The target is the propanediol utilization protein PduV from Bacillota.

Target sequence: MKKLMLIGAVGSGKTTFVQAMMKASLKYKKTQAMEYYDTIIDTPGEYLESRRYNNALIVASCDCHMVLLFQDASSKNCLFSPNFASVFMKPVIGIVTKIDEEIKDIDYAKDCLTLAGAKKIFEISATKGLGLEELEDFLE

Starting minibinder sequence: SNEEEDEMIKRLLRIARDILRERGRELPIEQREYLLRKTRQMLKEVDNDEEMKQLAKEIIEELEKLIKEARN

Predicted starting complex, target first:
């Protein structure tokens, strides 16, 4: 069983992503995709500056297979500080969401996640179904 | 707010405690030691939240047991 820890701002598309991944799994009849369990962490940016909060995140990541950092392409701010990913002893990847928004900067969002230390970055729109197949194949 | 942050921290600690009790033996020893250091660091920084203190202490106790078992 593969468990994911999803970290991102409120409204960054984490829940919509989980729902879209479950729907795609049923459509393609992929049994292993139904084994994903998510710890979804909605975090205001100011909590990520707290050592106590980050230590709690680290401890809570103990049984996850992978950490997913969510950055909204329409956001003007990096949610995660540089090297945020380095505190986890698990693989960390980045998810750029809302790539279908009219006002967006995908390259900026990718730069935010790269600076945060994500090893691989995927670009998705959960509501439009963009980019999900590539991500699903990677998570298998 | 600090109260909302503290509730989020306690939620994370409850998740971690339950995971460690059930599956902590599956963690490599280096990860167990890392988590122990981070939990001890957090305990030093808990102010007046007795539940948070208790959760951190329970996690520390479980990790110490798991590390001792790995060394035997």
């Amino acid at each position: 069983m593969k468990k994911l820890m999803l970290i991102g701002a409120v409204g960054s598309g984490k829940t919509t992503f989980v729902q879209a991944m479950m729907k795609a799994s049923l459509k393609y009849k992929k049994t292993q995709a139904m084994e994903y369990y998510d710890t979804i962490i909605d975090t205001p940016g100011e909590y990520l500056e707290s050592r106590r909060y980050n230590n709690a995140l680290i401890v809570a990541s103990c049984d996850c297979h992978m950490v997913l950092l969510f950055q909204d392409a329409s956001s003007k701010n990096c949610l995660f500080s540089p090297n945020f990913a380095s505190v986890f002893m698990k693989p960390v990847i980045g998810i750029v969401t809302k790539i279908d928004e009219e006002i967006k900067d995908i390259d900026y969002a990718k730069d935010c996640l790269t600076l945060a230390g994500a090893k691989k970055i995927f670009e998705i729109s959960a509501t439009k179904g963009l980019g999900l197949e590539e991500l699903e194949d990677f998570l298998e | 707010s600090n109260e909302e942050e503290d509730e989020m921290i306690k939620r994370l600690l409850r998740i971690a405690r339950d995971i460690l009790r059930e599956r902590g033996r599956e963690l490599p020893i280096e990860q167990r030691e890392y988590l122990l250091r981070k939990t001890r660091q957090m305990l030093k920084e808990v102010d007046n939240d007795e539940e948070m203190k208790q959760l951190a202490k329970e996690i520390i106790e479980e990790l110490e047991k798991l590390i001792k078992e790995a060394r035997n």

All structures and effects on binding described here are computed, and none has been tested by experiment.

## Variant 1: Q41L

Q: Does binding to the target get worse or better with the binder mutation Q41L?

A: Worse, the prediction says. Q41, on the binder's helix 2, hydrogen-bonds to target N55, which leucine's side chain cannot do. That loss is a plausible cause, though the variant cannot be placed reliably on the target. The starting design remains the current lead.

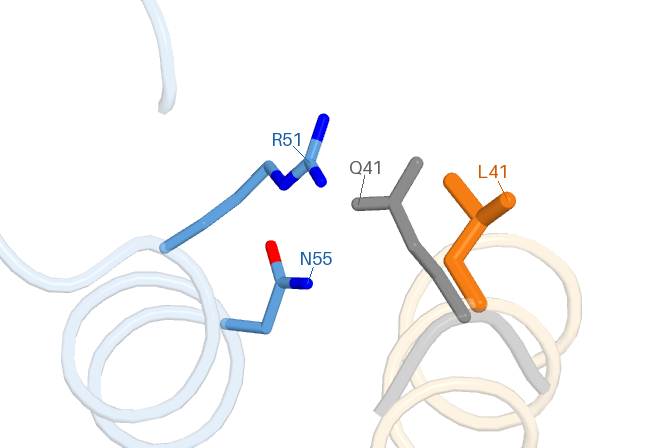
Q41L with target R51 and N55, showing the old side chain in gray, the new one in orange and target residues in blue. Each close-up shows one of several predicted models, with close polar atoms joined by dashes; some don't hold up in repeat predictions, and the text doesn't count them.

## Variant 2: D6Q

Q: Up, down or flat: where does binding go after D6Q?

A: Flat, as modeled. On helix 1, D6 forms a salt bridge with target R52, whereas glutamine only grazes it. Binder N2 picks up a hydrogen bond to R52, which may compensate. The mutation is not kept.

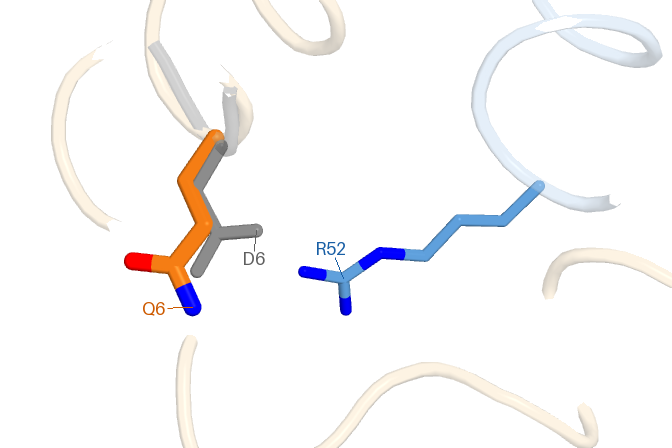
D6Q with target R52.

## Variant 3: Q31E

Q: With Q31E, is binding tightened or loosened?

A: Tightened, according to the prediction. This helix 2 position still rests against target M89, and its new negative charge adds a salt bridge to target K90. Since the two side chains are similar in shape, charge probably explains the gain. This variant becomes the current lead.

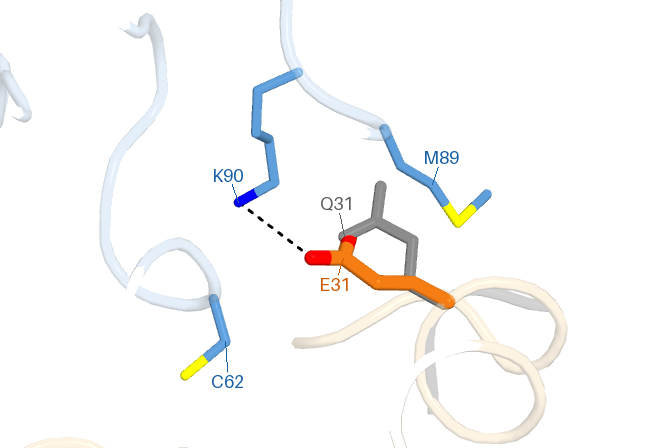
Q31E with target C62, M89 and K90.

## Variant 4: K38R

Q: Where does K38R land relative to the current lead?

A: Below it in predicted binding. Arginine still lies against target N55 and I58 and hydrogen-bonds to N55, though no longer through the backbone. Binder Q41 loses its bond to N55, and binder M42 leaves target A56. The bulkier tip may unsettle these helix 2 neighbors, and K38 stays.

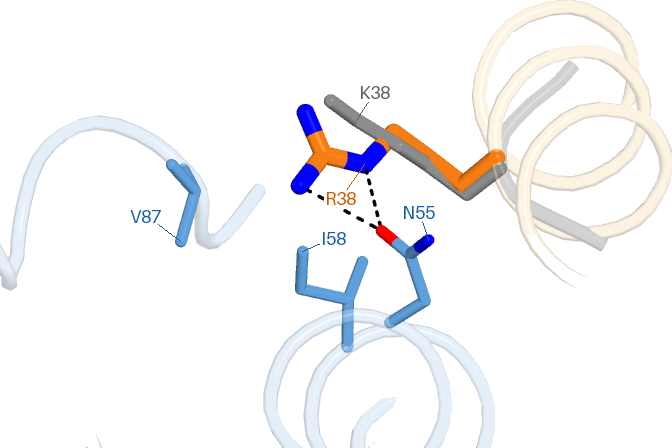
K38R with target N55, I58 and V87.

## Variant 5: V46W

Q: Is binding better or worse with V46W?

A: Worse, as computed. In a binder loop, tryptophan presses against target R52, which valine hardly reaches. However, binder K38 and Q41 both lose their hold on target N55, so the new contact seems to cost more than it brings. V46 is retained.

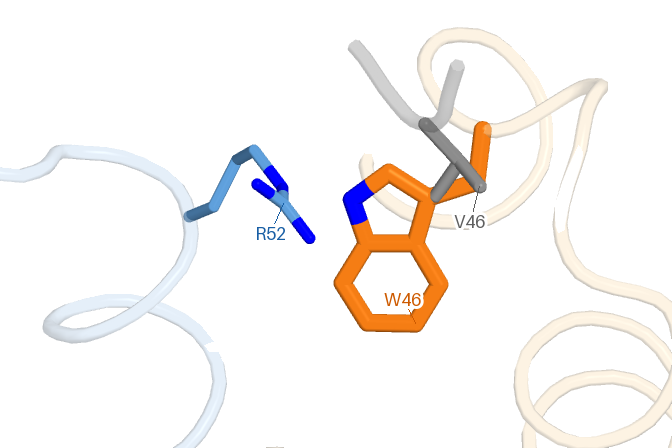
V46W with target R52.

## Variant 6: I9R

Q: After I9R, is binding up, down or flat?

A: Far down, in the prediction. I9 on helix 1 nestles against target R52 and Y53. Arginine keeps those contacts, touches target A56 and bonds to R52's backbone, but it also puts two positive charges close together. Binder K38 meanwhile loses target N55. Repulsion and that disturbance probably outweigh the additions, and I9 stays.

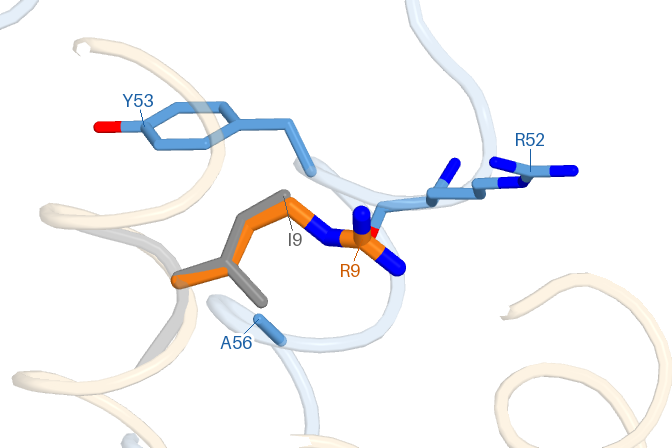
I9R with target R52, Y53 and A56.

## Variant 7: S1Y and E31N

Q: Do S1Y and E31N together tighten or loosen binding?

A: They are predicted to loosen it greatly. Asparagine at 31 keeps contact with target M89 but gives up the salt bridge to K90. At the binder's tip, position 1 trades faint contact with target E46 and Y47 for faint contact with R52, while binder N2 settles against Y47. The missing bridge is the natural suspect given Q31E, but S1Y may share the blame. Neither is kept.

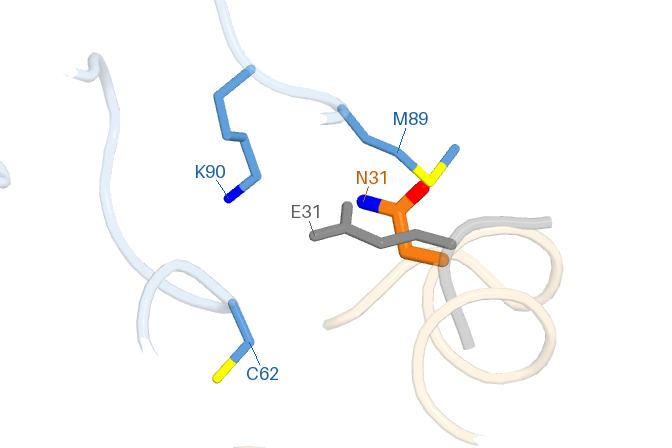
E31N with target C62, M89 and K90.

## Variant 8: L35D

Q: How does L35D place against the current lead?

A: On par, as modeled. L35 on helix 2 leans on target I58, while aspartate meets target V59 instead. A charge beside hydrophobic residues usually carries a cost, and the contacts do not explain why none appears here. L35 is retained.

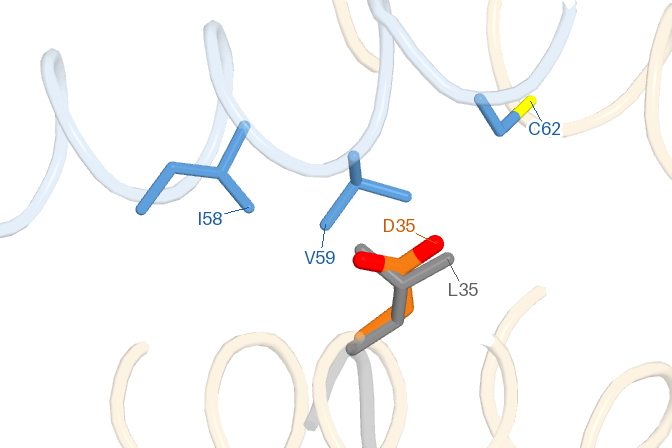
L35D with target I58, V59 and C62.

## Variant 9: R25K

Q: Does R25K make binding worse or better?

A: Most likely neither, by the prediction. Neither side chain makes lasting contact with the target from this helix 1 position, and the positive charge is conserved. The current lead is unchanged.

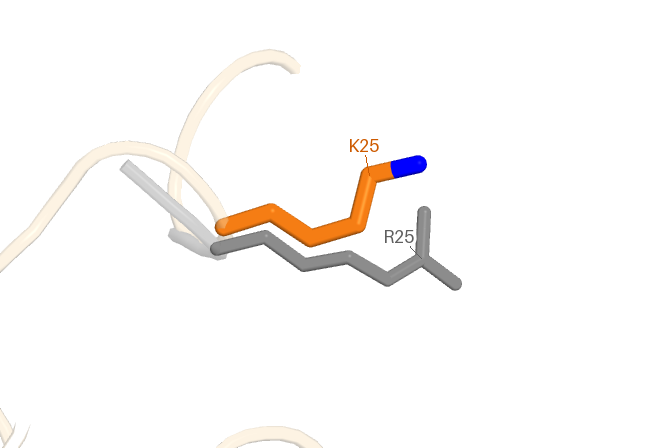
R25K, with no target residue near enough to be drawn.

## Variant 10: L12Y and L27I

Q: Up, down or flat: what follows L12Y with L27I?

A: Predicted binding goes up. On helix 1, tyrosine keeps leucine's contacts with target Y53, A56 and L57, exchanges A60 for I41, and hydrogen-bonds to Y53. In the binder's loop, I27 sits against target C62 just as L27 does.

Elsewhere, binder E4 gains packing against target Y47, and binder L35 against C62. Binder E5 loses its backbone bond to Y47, and binder M42 leaves target R52. The aromatic ring's longer reach is an appealing explanation, but neither mutation is tested alone. Both enter the current lead.

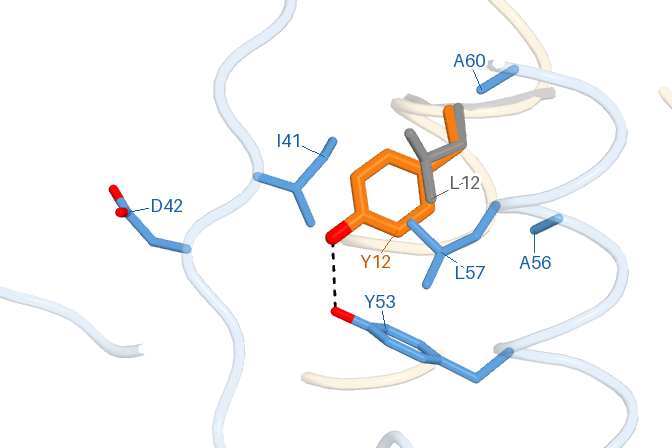
L12Y with target I41, D42, Y53, A56, L57 and A60.

## Variant 11: Y34E

Q: With Y34E, does binding tighten or loosen?

A: It loosens sharply, as computed. Y34 on helix 2 lies across target I58 and M89 and hydrogen-bonds to the backbone of target V87. Glutamate retains only M89. Binder L35 also reaches M89, but binder K38 loses its packing against target N55. A charged side chain appears a poor substitute for a ring on this hydrophobic patch, and Y34 stays.

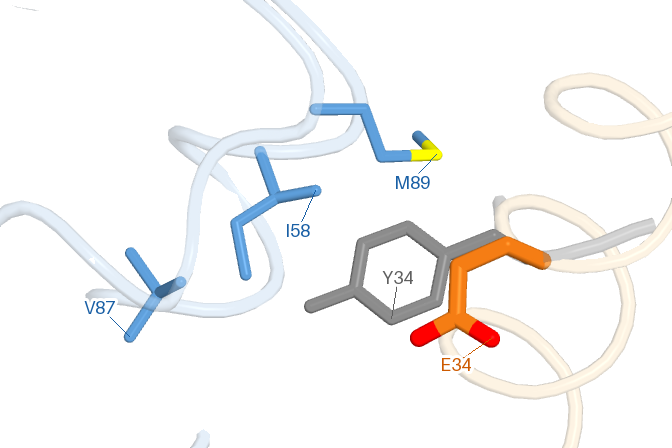
Y34E with target I58, V87 and M89.

## Variant 12: Y12N and K38L

Q: Where does the pair Y12N and K38L land relative to the current lead?

A: Far below it in the prediction. No dependable bound arrangement emerges, so the new contacts are unknown. Small, polar asparagine is unlikely to cover target I41, Y53, A56 and L57 as tyrosine does, and branched leucine may fit poorly by target N55 and I58. Either could be responsible, and both are dropped.

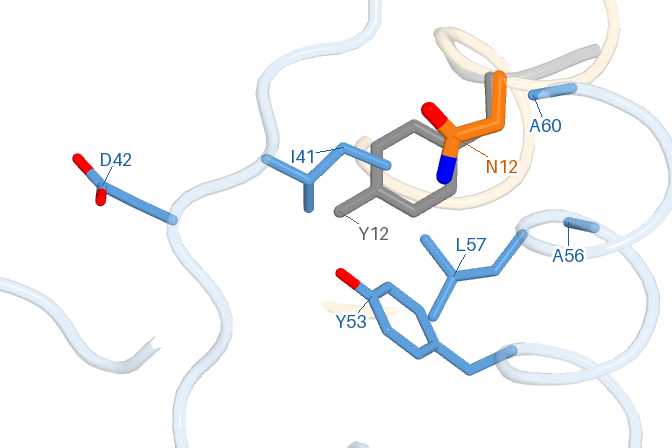
Y12N with target I41, D42, Y53, A56, L57 and A60.

## Variant 13: Y12F

Q: Does binding get better or worse with Y12F?

A: Neither, as far as the modeling shows. Phenylalanine covers target I41, Y53, A56 and L57 as before, without the hydrogen bond to Y53. This suggests that the ring matters more than its hydroxyl. The current lead keeps Y12.

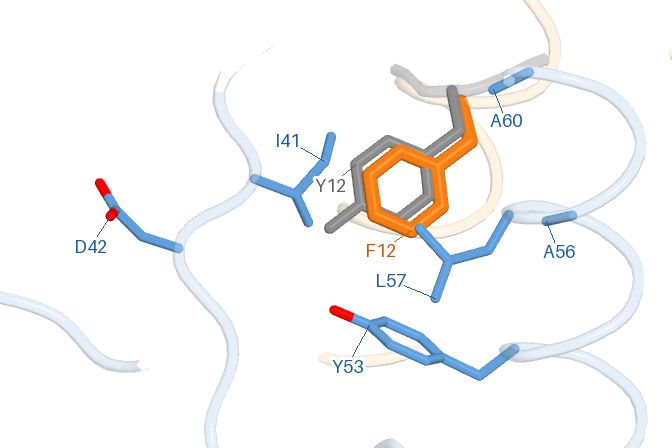
Y12F with target I41, D42, Y53, A56, L57 and A60.

## Variant 14: Y34F and K38N

Q: Is binding up, down or flat after Y34F and K38N?

A: Steeply down, as predicted. F34 still covers target I58 and M89 but has no hydroxyl for the backbone of V87. N38 stays against target N55 and I58 and bonds to N55's backbone. Binder Q41 loses target R51 and N55, and binder E4 loses its packing with target Y47. The missing hydroxyl and the shorter residue at 38 may both contribute, and neither mutation is carried forward.

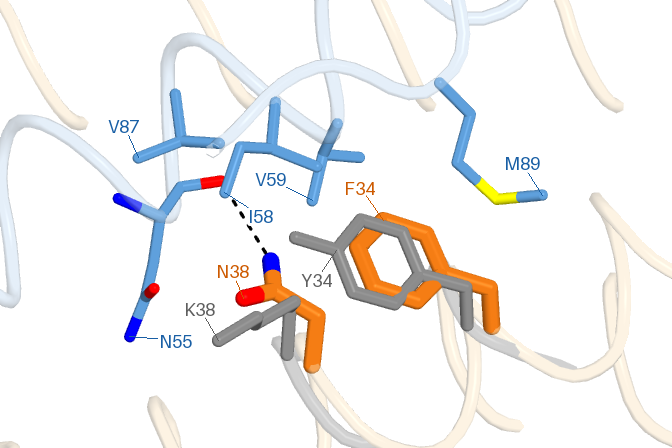
Y34F and K38N with target N55, I58, V59, V87 and M89.

## Variant 15: A16L

Q: Is binding tightened or loosened by A16L?

A: Greatly loosened, going by the prediction. A16 on helix 1 sets its methyl group against target V59. Leucine may be too large for that space, although the variant's placement is too uncertain to confirm a clash. A16 stays.

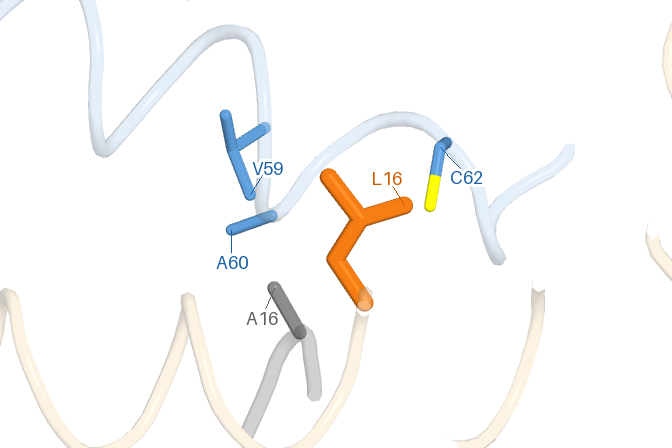
A16L with target V59, A60 and C62.

## Variant 16: I19A

Q: Where does I19A stand relative to the current lead?

A: Far above it in predicted binding. I19 touches target C62 and D63, and alanine keeps only D63. Yet other helix 1 residues gain: M8 meets target T43, R11 hydrogen-bonds to the backbone of target I40, and I15 meets target A60. Binder Q41 loses its packing against target R51. Removing bulk seems to let helix 1 seat more fully, and this variant becomes the current lead.

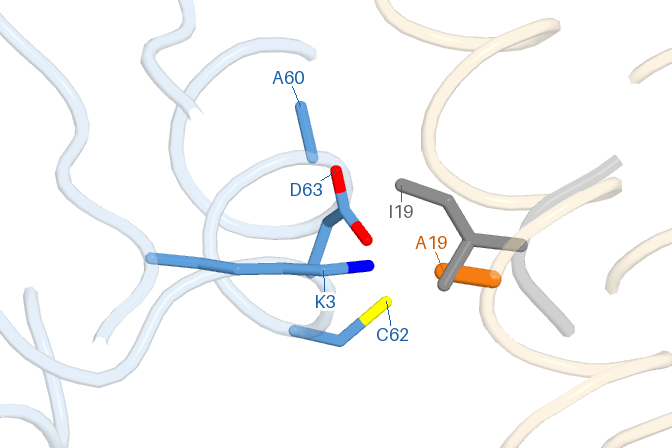
I19A with target K3, A60, C62 and D63.

## Variant 17: K38M

Q: Is binding worse or better with K38M?

A: Most likely neither, as computed. Like lysine, methionine lies along target N55 and I58, and it adds a backbone hydrogen bond to N55. A long, slender side chain thus seems more important here than a positive charge. K38 is retained.

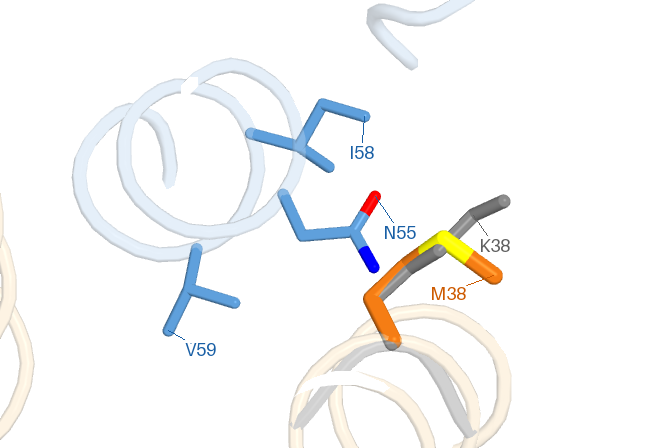
K38M with target N55, I58 and V59.

## Variant 18: T39V

Q: Up, down or flat: how does binding respond to T39V?

A: Flat, in the prediction. Threonine and valine are similar in size, and both only brush target V59 from helix 2, so the hydroxyl probably matters little to the interface. The mutation is not kept.

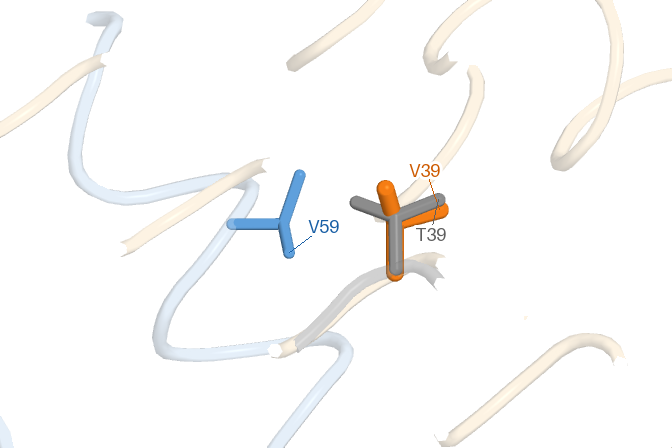
T39V with target V59.

## The resulting design

The best design carries Q31E, L12Y, L27I and I19A. It is predicted to bind far better than the start, and its interface is modeled with confidence.

Final sequence: SNEEEDEMIKRYLRIARDALRERGREIPIEEREYLLRKTRQMLKEVDNDEEMKQLAKEIIEELEKLIKEARN

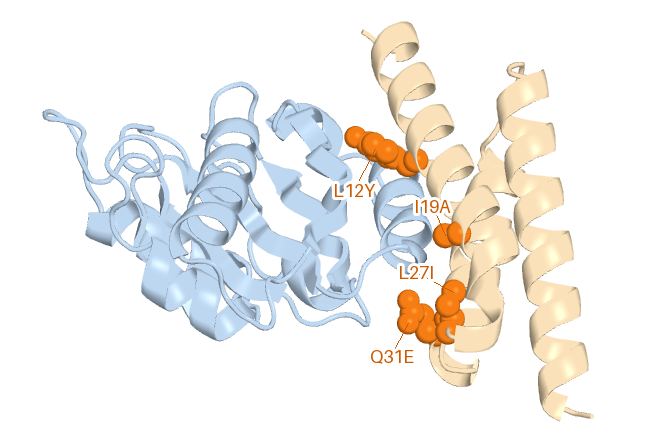
The whole final complex, with the target in pale blue, the binder in pale orange and side chains that differ from the start as orange spheres.

## What PduV wants from a binder

On binder helix 1, the predictions favor a hydrophobic residue at 9, against target R52, Y53 and A56. An aromatic ring at 12 appears to suit the patch around target I41, Y53 and L57, with tyrosine and phenylalanine about equal. Small side chains are favored at 16 and 19, facing target V59 and D63.

On helix 2, they favor glutamate at 31 to pair with target K90, and tyrosine at 34 to cover target I58 and M89 while bonding to the backbone of V87. Around target N55, they favor slender lysine or methionine at binder position 38 and a hydrogen-bonding glutamine at 41.

The predictions argue against arginine at binder position 9, glutamate at 34, extra bulk at 16 or 19, and large residues at 38 or 46 that disturb the bonds to target N55. An added contact is best judged alongside what it changes across the rest of the interface.